The target is a DUF3847 domain-containing protein from Bacillota.

Target sequence: MPDKKSLDQLRLEKERAELRLAQEQRRLIRLENRKQYYEKGERAKRTHELCNIGGTVESLAPVFKGLPKQEMYELLETVFSLPEVQHTLHSFANRKEDAEHGSVPFHSRPD

Starting binder sequence: GKLSPTERLSEFIRRTKRRIFKLPLKILAASIIIELQIAAKNGDISPEEAEELIEEVKEIYRKAVN

Computed backbone of the complex, before any changes:
């Protein structure tokens, strides 16, 4: 049901809403800054992982060193199309999936 | 488990943005209602006209935030 409110009550409600808006705007800034901080950390971790993969590939296959991007793509596409490579990739993907969810429980230590 | 810290923060940000959207509407509605009460007090409109307009403003606000 609608309430009948005095002018003073309405002015107070408006002032409270204005203060709440300022509070929520400050809260938004804090939340966005915290999210950006986490995203920076995740990007740095991901960048490190990518550099490790690239370094490993260069070590195993020196032909990749200095290879132009288009030629690198063509080489990798060819290699990953080989059936033996696909079988090996699937085997490792299954090991990874089993370790994360699977046949061997995630415990700190079996006795 | 199922939600990362970034996903939880995104949810809190969305909720905070929704509140920030609604608050200016409340402030505007309150401002209009205040002016209608002043107009009625000054004799520019009748008390009955003011009450009708105030209820319309409240309904517009309810519809806009829901």
């Amino acid at each position: 049901m609608p309430d009948k409110k005095s002018l003073d009550q309405l002015r107070l409600e408006k002032e409270r809403a204005e203060l709440r808006l300022a509070q929520e705007q400050r809260r938004l800034i804090r939340l966005e800054n915290r999210k950006q901080y986490y995203e920076k950390g995740e990007r740095a971790k991901r960048t490190h992982e990518l550099c490790n993969i690239g370094g490993t590939v260069e070590s195993l296959a020196p032909v990749f060193k200095g290879l132009p991007k288009q030629e690198m793509y063509e080489l990798l596409e060819t290699v990953f199309s080989l059936p033996e490579v696909q079988h090996t990739l699937h085997s490792f993907a299954n090991r990874k999936e089993d370790a994360e969810h699977g046949s061997v429980p995630f415990h700190s230590r079996p006795d | 488990g199922k939600l990362s810290p970034t996903e939880r923060l995104s949810e809190f940000i969305r909720r905070t943005k929704r509140r920030i959207f609604k608050l200016p509407l409340k402030i505007l509605a309150a401002s209009i209602i205040i002016e209608l009460q002043i107009a009625a007090k000054n004799g520019d409109i009748s008390p009955e006209e003011a009450e009708e307009l105030i209820e319309e403003v409240k309904e517009i606000y309810r519809k806009a935030v829901n």

Nothing here has been measured: the structures and all changes in binding are computed predictions.

## Step 1: I13Y

Binder I13 packs against target L28, L31, E32 and K35. What happens with the replacement I13Y?

Result: The variant is predicted to bind far worse than the parent sequence, meaning the best design so far, and cannot be placed reliably on the target. Tyrosine's large ring and polar hydroxyl probably fit poorly where isoleucine meets the two leucines. The replacement is dropped.

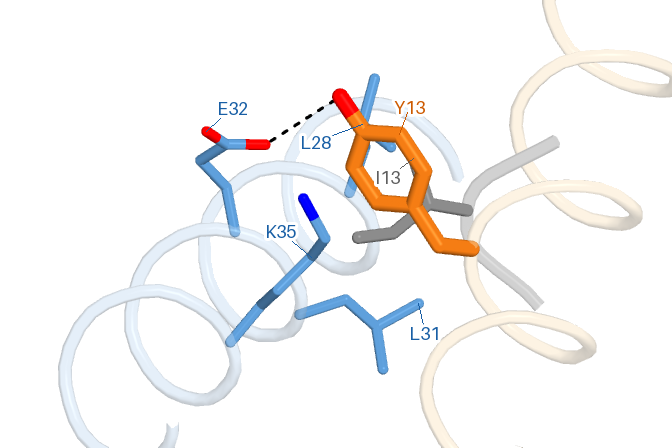
I13Y is shown with the old side chain in gray, the new one in orange, and target L28, L31, E32 and K35 in blue. The close-ups each come from a single predicted structure, whose polar contacts are dashed; the description keeps to bonds found in a majority of the models.

## Step 2: I20H

Binder I20 rests on target L21, E24, Q25 and L28. How does I20H fare?

Result: It ranks far worse, with no dependable binding position, and the parent sequence stays. A flat, polar histidine is likely a poor substitute for a branched hydrocarbon between the target's leucines.

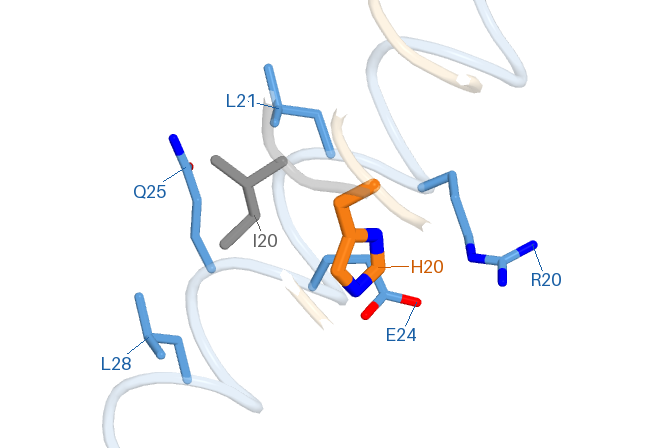
I20H is overlaid on the parent pose beside target L21, E24, Q25 and L28.

## Step 3: I27M and A30P

Binder I27 contacts target K14, A17 and E18, while binder A30 touches that same lysine. What do I27M and A30P do together?

Result: The pair is expected to give a much weaker binder and is discarded. Its placement is uncertain. Proline lacks the backbone NH that a helix uses for hydrogen bonding and may distort the binding helix, though methionine could also contribute.

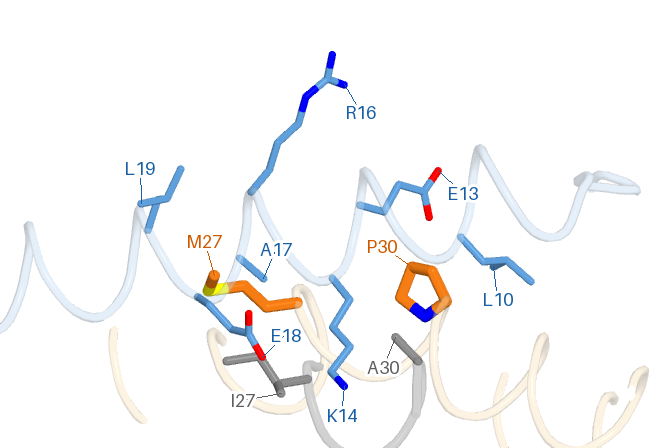
I27M and A30P are superimposed on the parent pose near target K14, A17 and E18.

## Step 4: R19F and K26E

Binder R19 forms a salt bridge with target E24 but lies near the like charges of target R20 and R27. Binder K26 only grazes target A17. What follows from R19F with K26E?

Result: This variant ranks far worse and is not kept. No trustworthy complex emerges. Phenylalanine cannot form the salt bridge, a loss that may outweigh any relief from repulsion, but the charge reversal at binder position 26 is not tested separately.

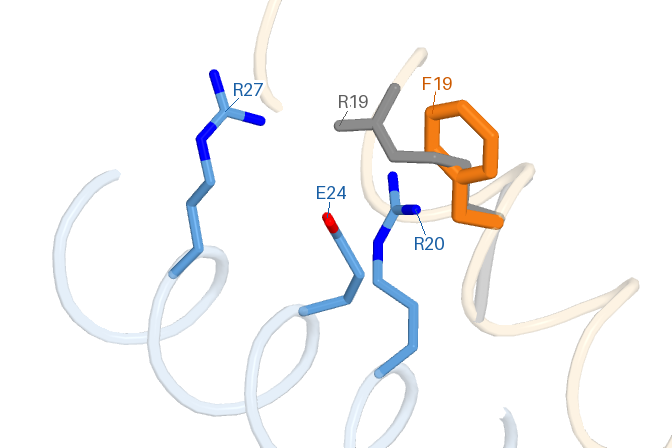
R19F appears with target R20, E24 and R27.

## Step 5: L23K and I34V

Binder L23 lies against target A17, R20 and L21, and binder I34 against target L10 and R11. How does the design respond to L23K and I34V?

Result: It is predicted to bind far worse, without a clear docking position, so neither replacement is retained. Lysine would bring a positive charge near target R20, and valine offers less nonpolar surface than isoleucine. Either could be responsible.

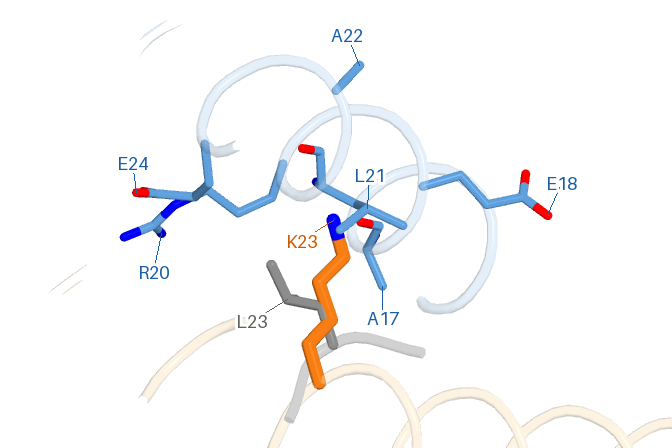
L23K is laid over the parent pose among target A17, R20, L21 and E24.

## Step 6: I20F and K58I

Binder I20 sits between target L21 and L28, whereas K58, on the binder's second helix, has no consistent target contact. What is the effect of I20F with K58I?

Result: A much weaker binder is expected, and the parent sequence stands. The bound arrangement is unresolved. As with histidine, a ring may fit position 20 badly, although an effect of K58I on the binder's fold cannot be excluded.

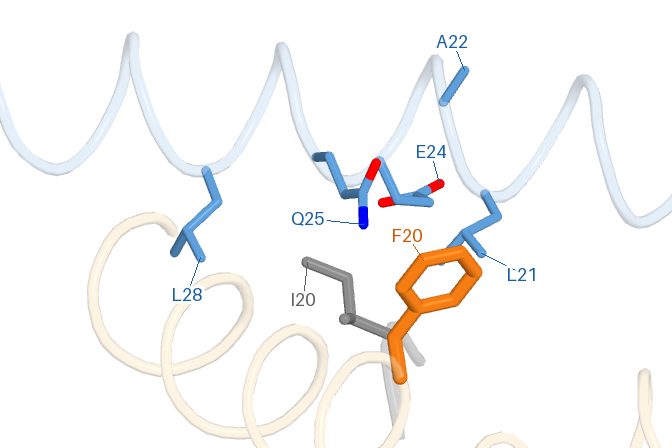
I20F is overlaid on the parent pose with target L21, E24, Q25 and L28.

## Step 7: I13W and K58H

Binder I13 covers the patch around target L28 and L31, while binder K58 has no regular partner on the target. Where do I13W and K58H leave the design?

Result: It ranks far worse, lacks a reliable pose and is set aside. Tryptophan is even bulkier than tyrosine, so poor fit at position 13 is plausible, though this step does not isolate it.

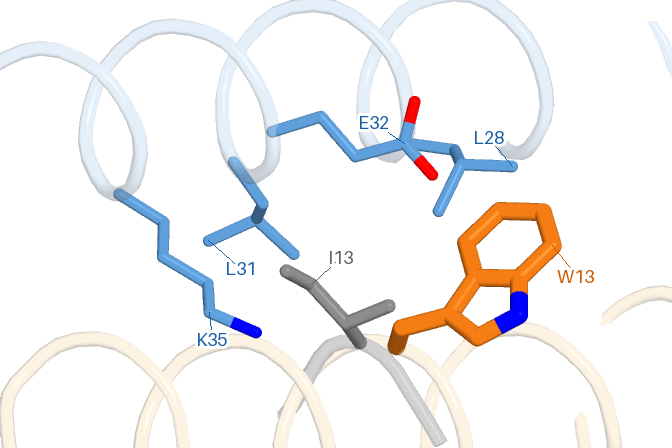
I13W is superimposed on the parent pose beside target L28, L31, E32 and K35.

## Step 8: L23N

Binder L23 touches target A17, R20 and L21. What does L23N do on its own?

Result: The variant is predicted to bind far worse and is dropped. Its contacts cannot be assigned with confidence. Asparagine is polar, like the lysine tried earlier, which suggests that this site favors a nonpolar side chain against alanine, leucine and the carbon stem of arginine.

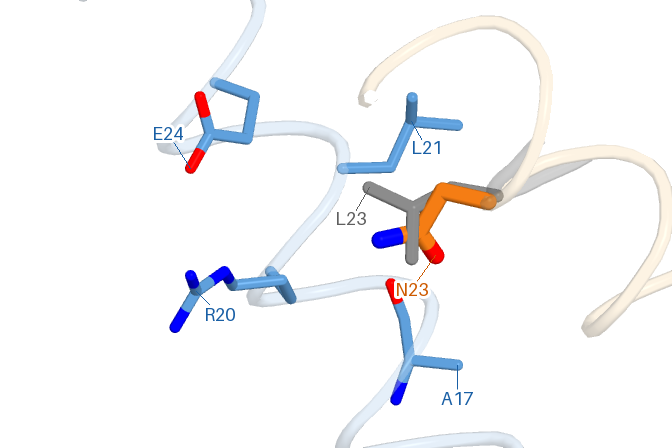
L23N is shown among target A17, R20, L21 and E24.

## Step 9: L9K and I13Y

Binder L9 meets target R34, K35 and Y38, one turn from where binder I13 meets target L28 and L31. How do L9K and I13Y perform together?

Result: They rank far worse, with no settled placement, and are not carried forward. Lysine might be repelled by target R34 and K35, but I13Y alone already causes a large drop, so the cost of L9K is unknown.

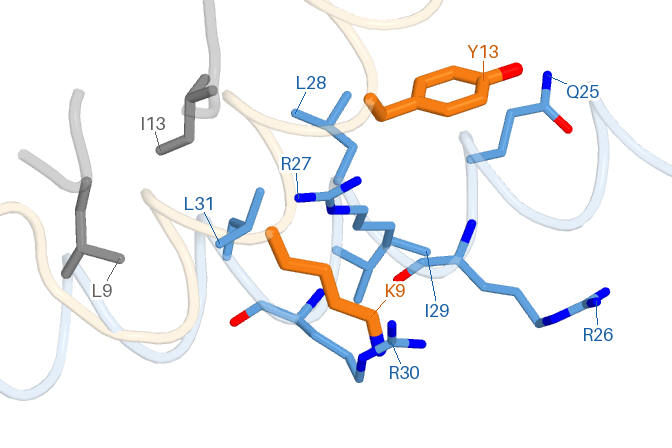
I13Y and L9K are laid over the parent pose with target R27, L28 and L31.

## Step 10: L9G and A30P

Binder L9 leans on target R34, K35 and Y38, and binder A30 on target K14. What comes of L9G with A30P?

Result: This design is expected to be a far weaker binder, leaving the parent sequence in place. No convincing complex is predicted. Glycine removes a packing side chain, and both glycine and proline tend to destabilize helices, so either replacement could account for the loss.

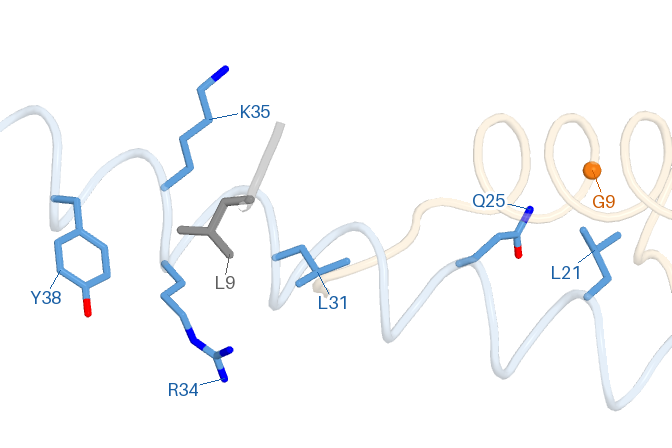
L9G is overlaid on the parent pose near target L31, R34, K35 and Y38.

## Step 11: I13M and I20E

Binder I13 and I20 flank target L28, with I20 also touching target L21, E24 and Q25. What changes with I13M and I20E?

Result: The pair ranks far worse and is discarded, its binding position uncertain. Glutamate would put a negative charge between leucines and close to target E24, which is probably unfavorable. Methionine's share cannot be separated.

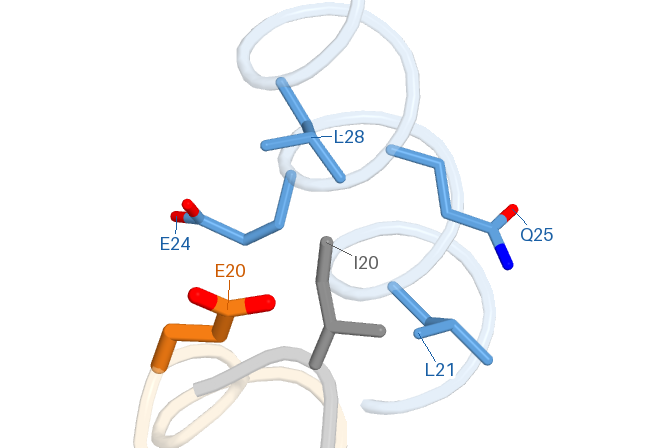
I20E is superimposed on the parent pose beside target L21, E24, Q25 and L28.

## Step 12: I13N and I27P

Binder I13 contacts target L28, L31, E32 and K35, and binder I27 contacts target K14, A17 and E18. How does a variant with I13N and I27P compare?

Result: It is predicted to bind far worse and is not adopted. There is no dependable pose to inspect, but asparagine may sacrifice hydrophobic packing, while proline may bend the helix.

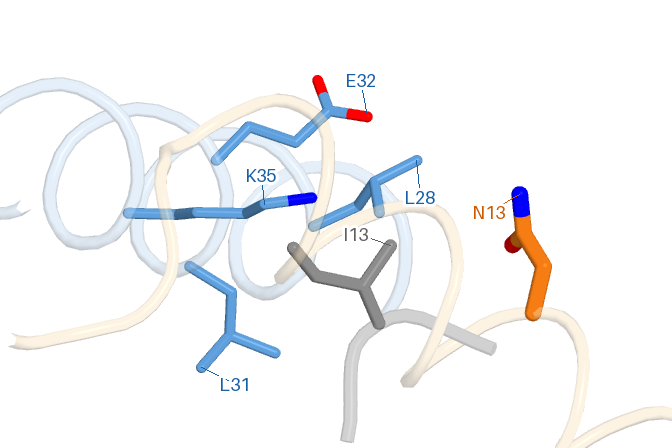
I13N is laid over the parent pose with target L28, L31, E32 and K35.

## Step 13: F12Q

Binder F12 packs against target L31. What does F12Q bring?

Result: The design is predicted to bind better and becomes the parent sequence. Binder Q12 still touches target L31, and one turn away binder T16 gains a hydrogen bond to target R27. The ring seems dispensable here, and a slimmer, flexible glutamine may let neighboring side chains settle more favorably.

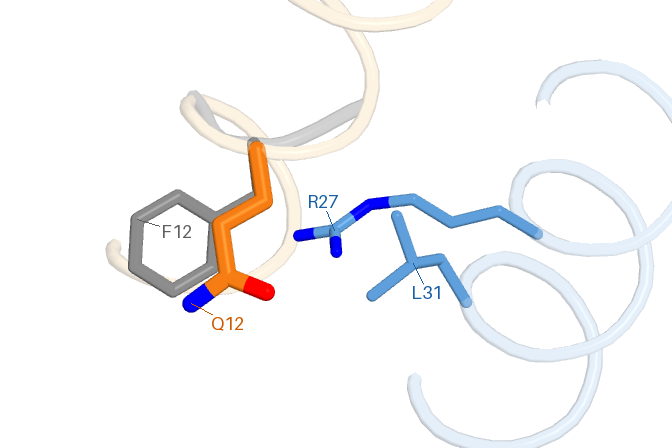
F12Q appears beside target R27 and L31.

## Step 14: P24K and A30L

In the parent sequence, now carrying F12Q, P24 touches target L21 and A30 touches target K14. What happens with P24K and A30L?

Result: A stronger binder is expected, and both replacements join the parent sequence. Binder K24 keeps the contact with target L21, while binder L30 reaches target E13 as well as K14. Removing proline may steady the helix, and leucine may cover more of the target, but neither can be credited alone.

Other contacts shift too. Binder T16 trades its hydrogen bond with target R27 for packing, binder K26 replaces R19 as the like charge near target R20, and binder K41 loses contact with target L7.

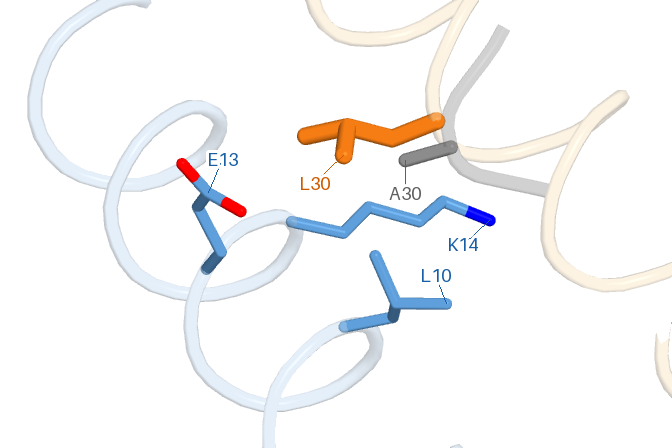
A30L is shown with target L10, E13 and K14.

## Step 15: T6E and I38V

In the updated parent sequence, T6 only brushes target K35, Y38, E39 and E42, and I38 rests on target L7. How do T6E and I38V fare?

Result: The variant ranks about the same, so the parent sequence is retained. Binder E6 packs against target Y38, and binder V38 still meets target L7. However, binder L9 loses target Y38 and binder T16 loses target R27, so gains and losses may cancel.

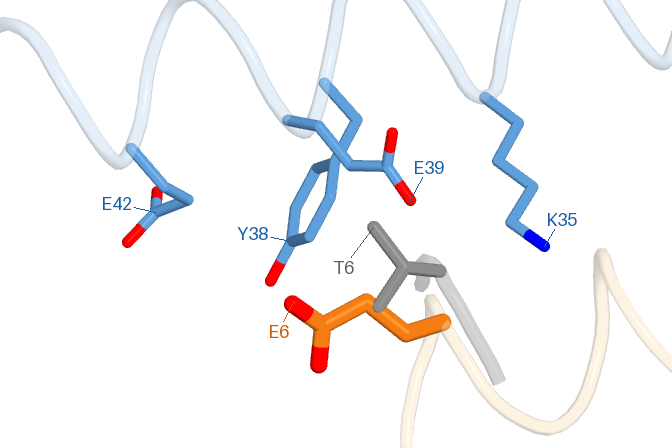
T6E appears among target K35, Y38, E39 and E42.

## Step 16: S31L and Q37V

Binder S31 hydrogen-bonds to target K14. Binder Q37 hydrogen-bonds to the backbone of target K5 and touches target L7 and L10. What is the effect of S31L with Q37V?

Result: Predicted binding is essentially unchanged, and neither replacement is kept. Binder L31 lies against target K14, binder V37 touches target L7, and binder P47 picks up a contact with target M1. Both hydrogen bonds disappear, so they may contribute little, or the new packing may compensate.

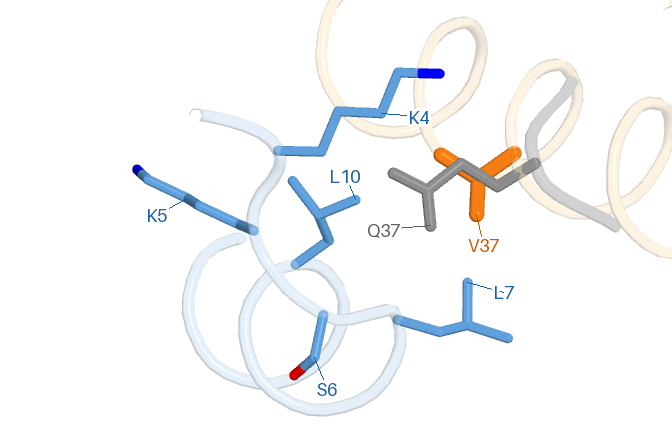
Q37V is shown near target K5, S6, L7 and L10.

## What does this target want from a binder?

The best design overall carries F12Q, P24K and A30L, and is predicted to bind far better than the starting design, with a confidently modelled interface.

Final binder sequence: GKLSPTERLSEQIRRTKRRIFKLKLKILALSIIIELQIAAKNGDISPEEAEELIEEVKEIYRKAVN

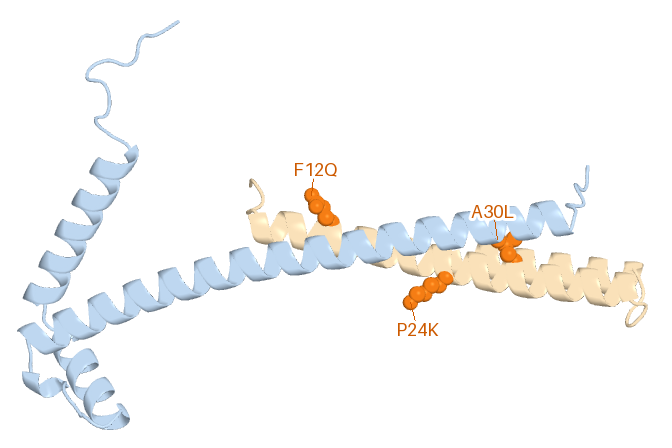
The whole final complex shows the target in pale blue and the binder in pale orange, with the side chains from F12Q, P24K and A30L as orange spheres.

The predictions favor a long binder helix that lays a nonpolar stripe along the target helix. At its center, binder I13, I20 and L23 cover target A17, L21, L28 and L31. Branched aliphatic side chains are favored here, since a single replacement at each position ranks far worse. Binder L9, I27, I33, I34 and I38 extend the stripe toward target Y38 at one end and target L7 and L10 at the other, though none is tested alone.

The flanks appear more tolerant. Glutamine is favored over phenylalanine at binder position 12, and lysine at 24 with leucine at 30 over proline with alanine. Binder R19 retains its salt bridge to target E24, while the hydrogen bonds of binder S31 and Q37 can be exchanged together for nonpolar contacts with little predicted change.

The predictions argue against rings at binder positions 13 and 20 and against polar or charged side chains in the central stripe. They also suggest keeping proline out of the middle of the binding helix, although that evidence comes entirely from paired replacements.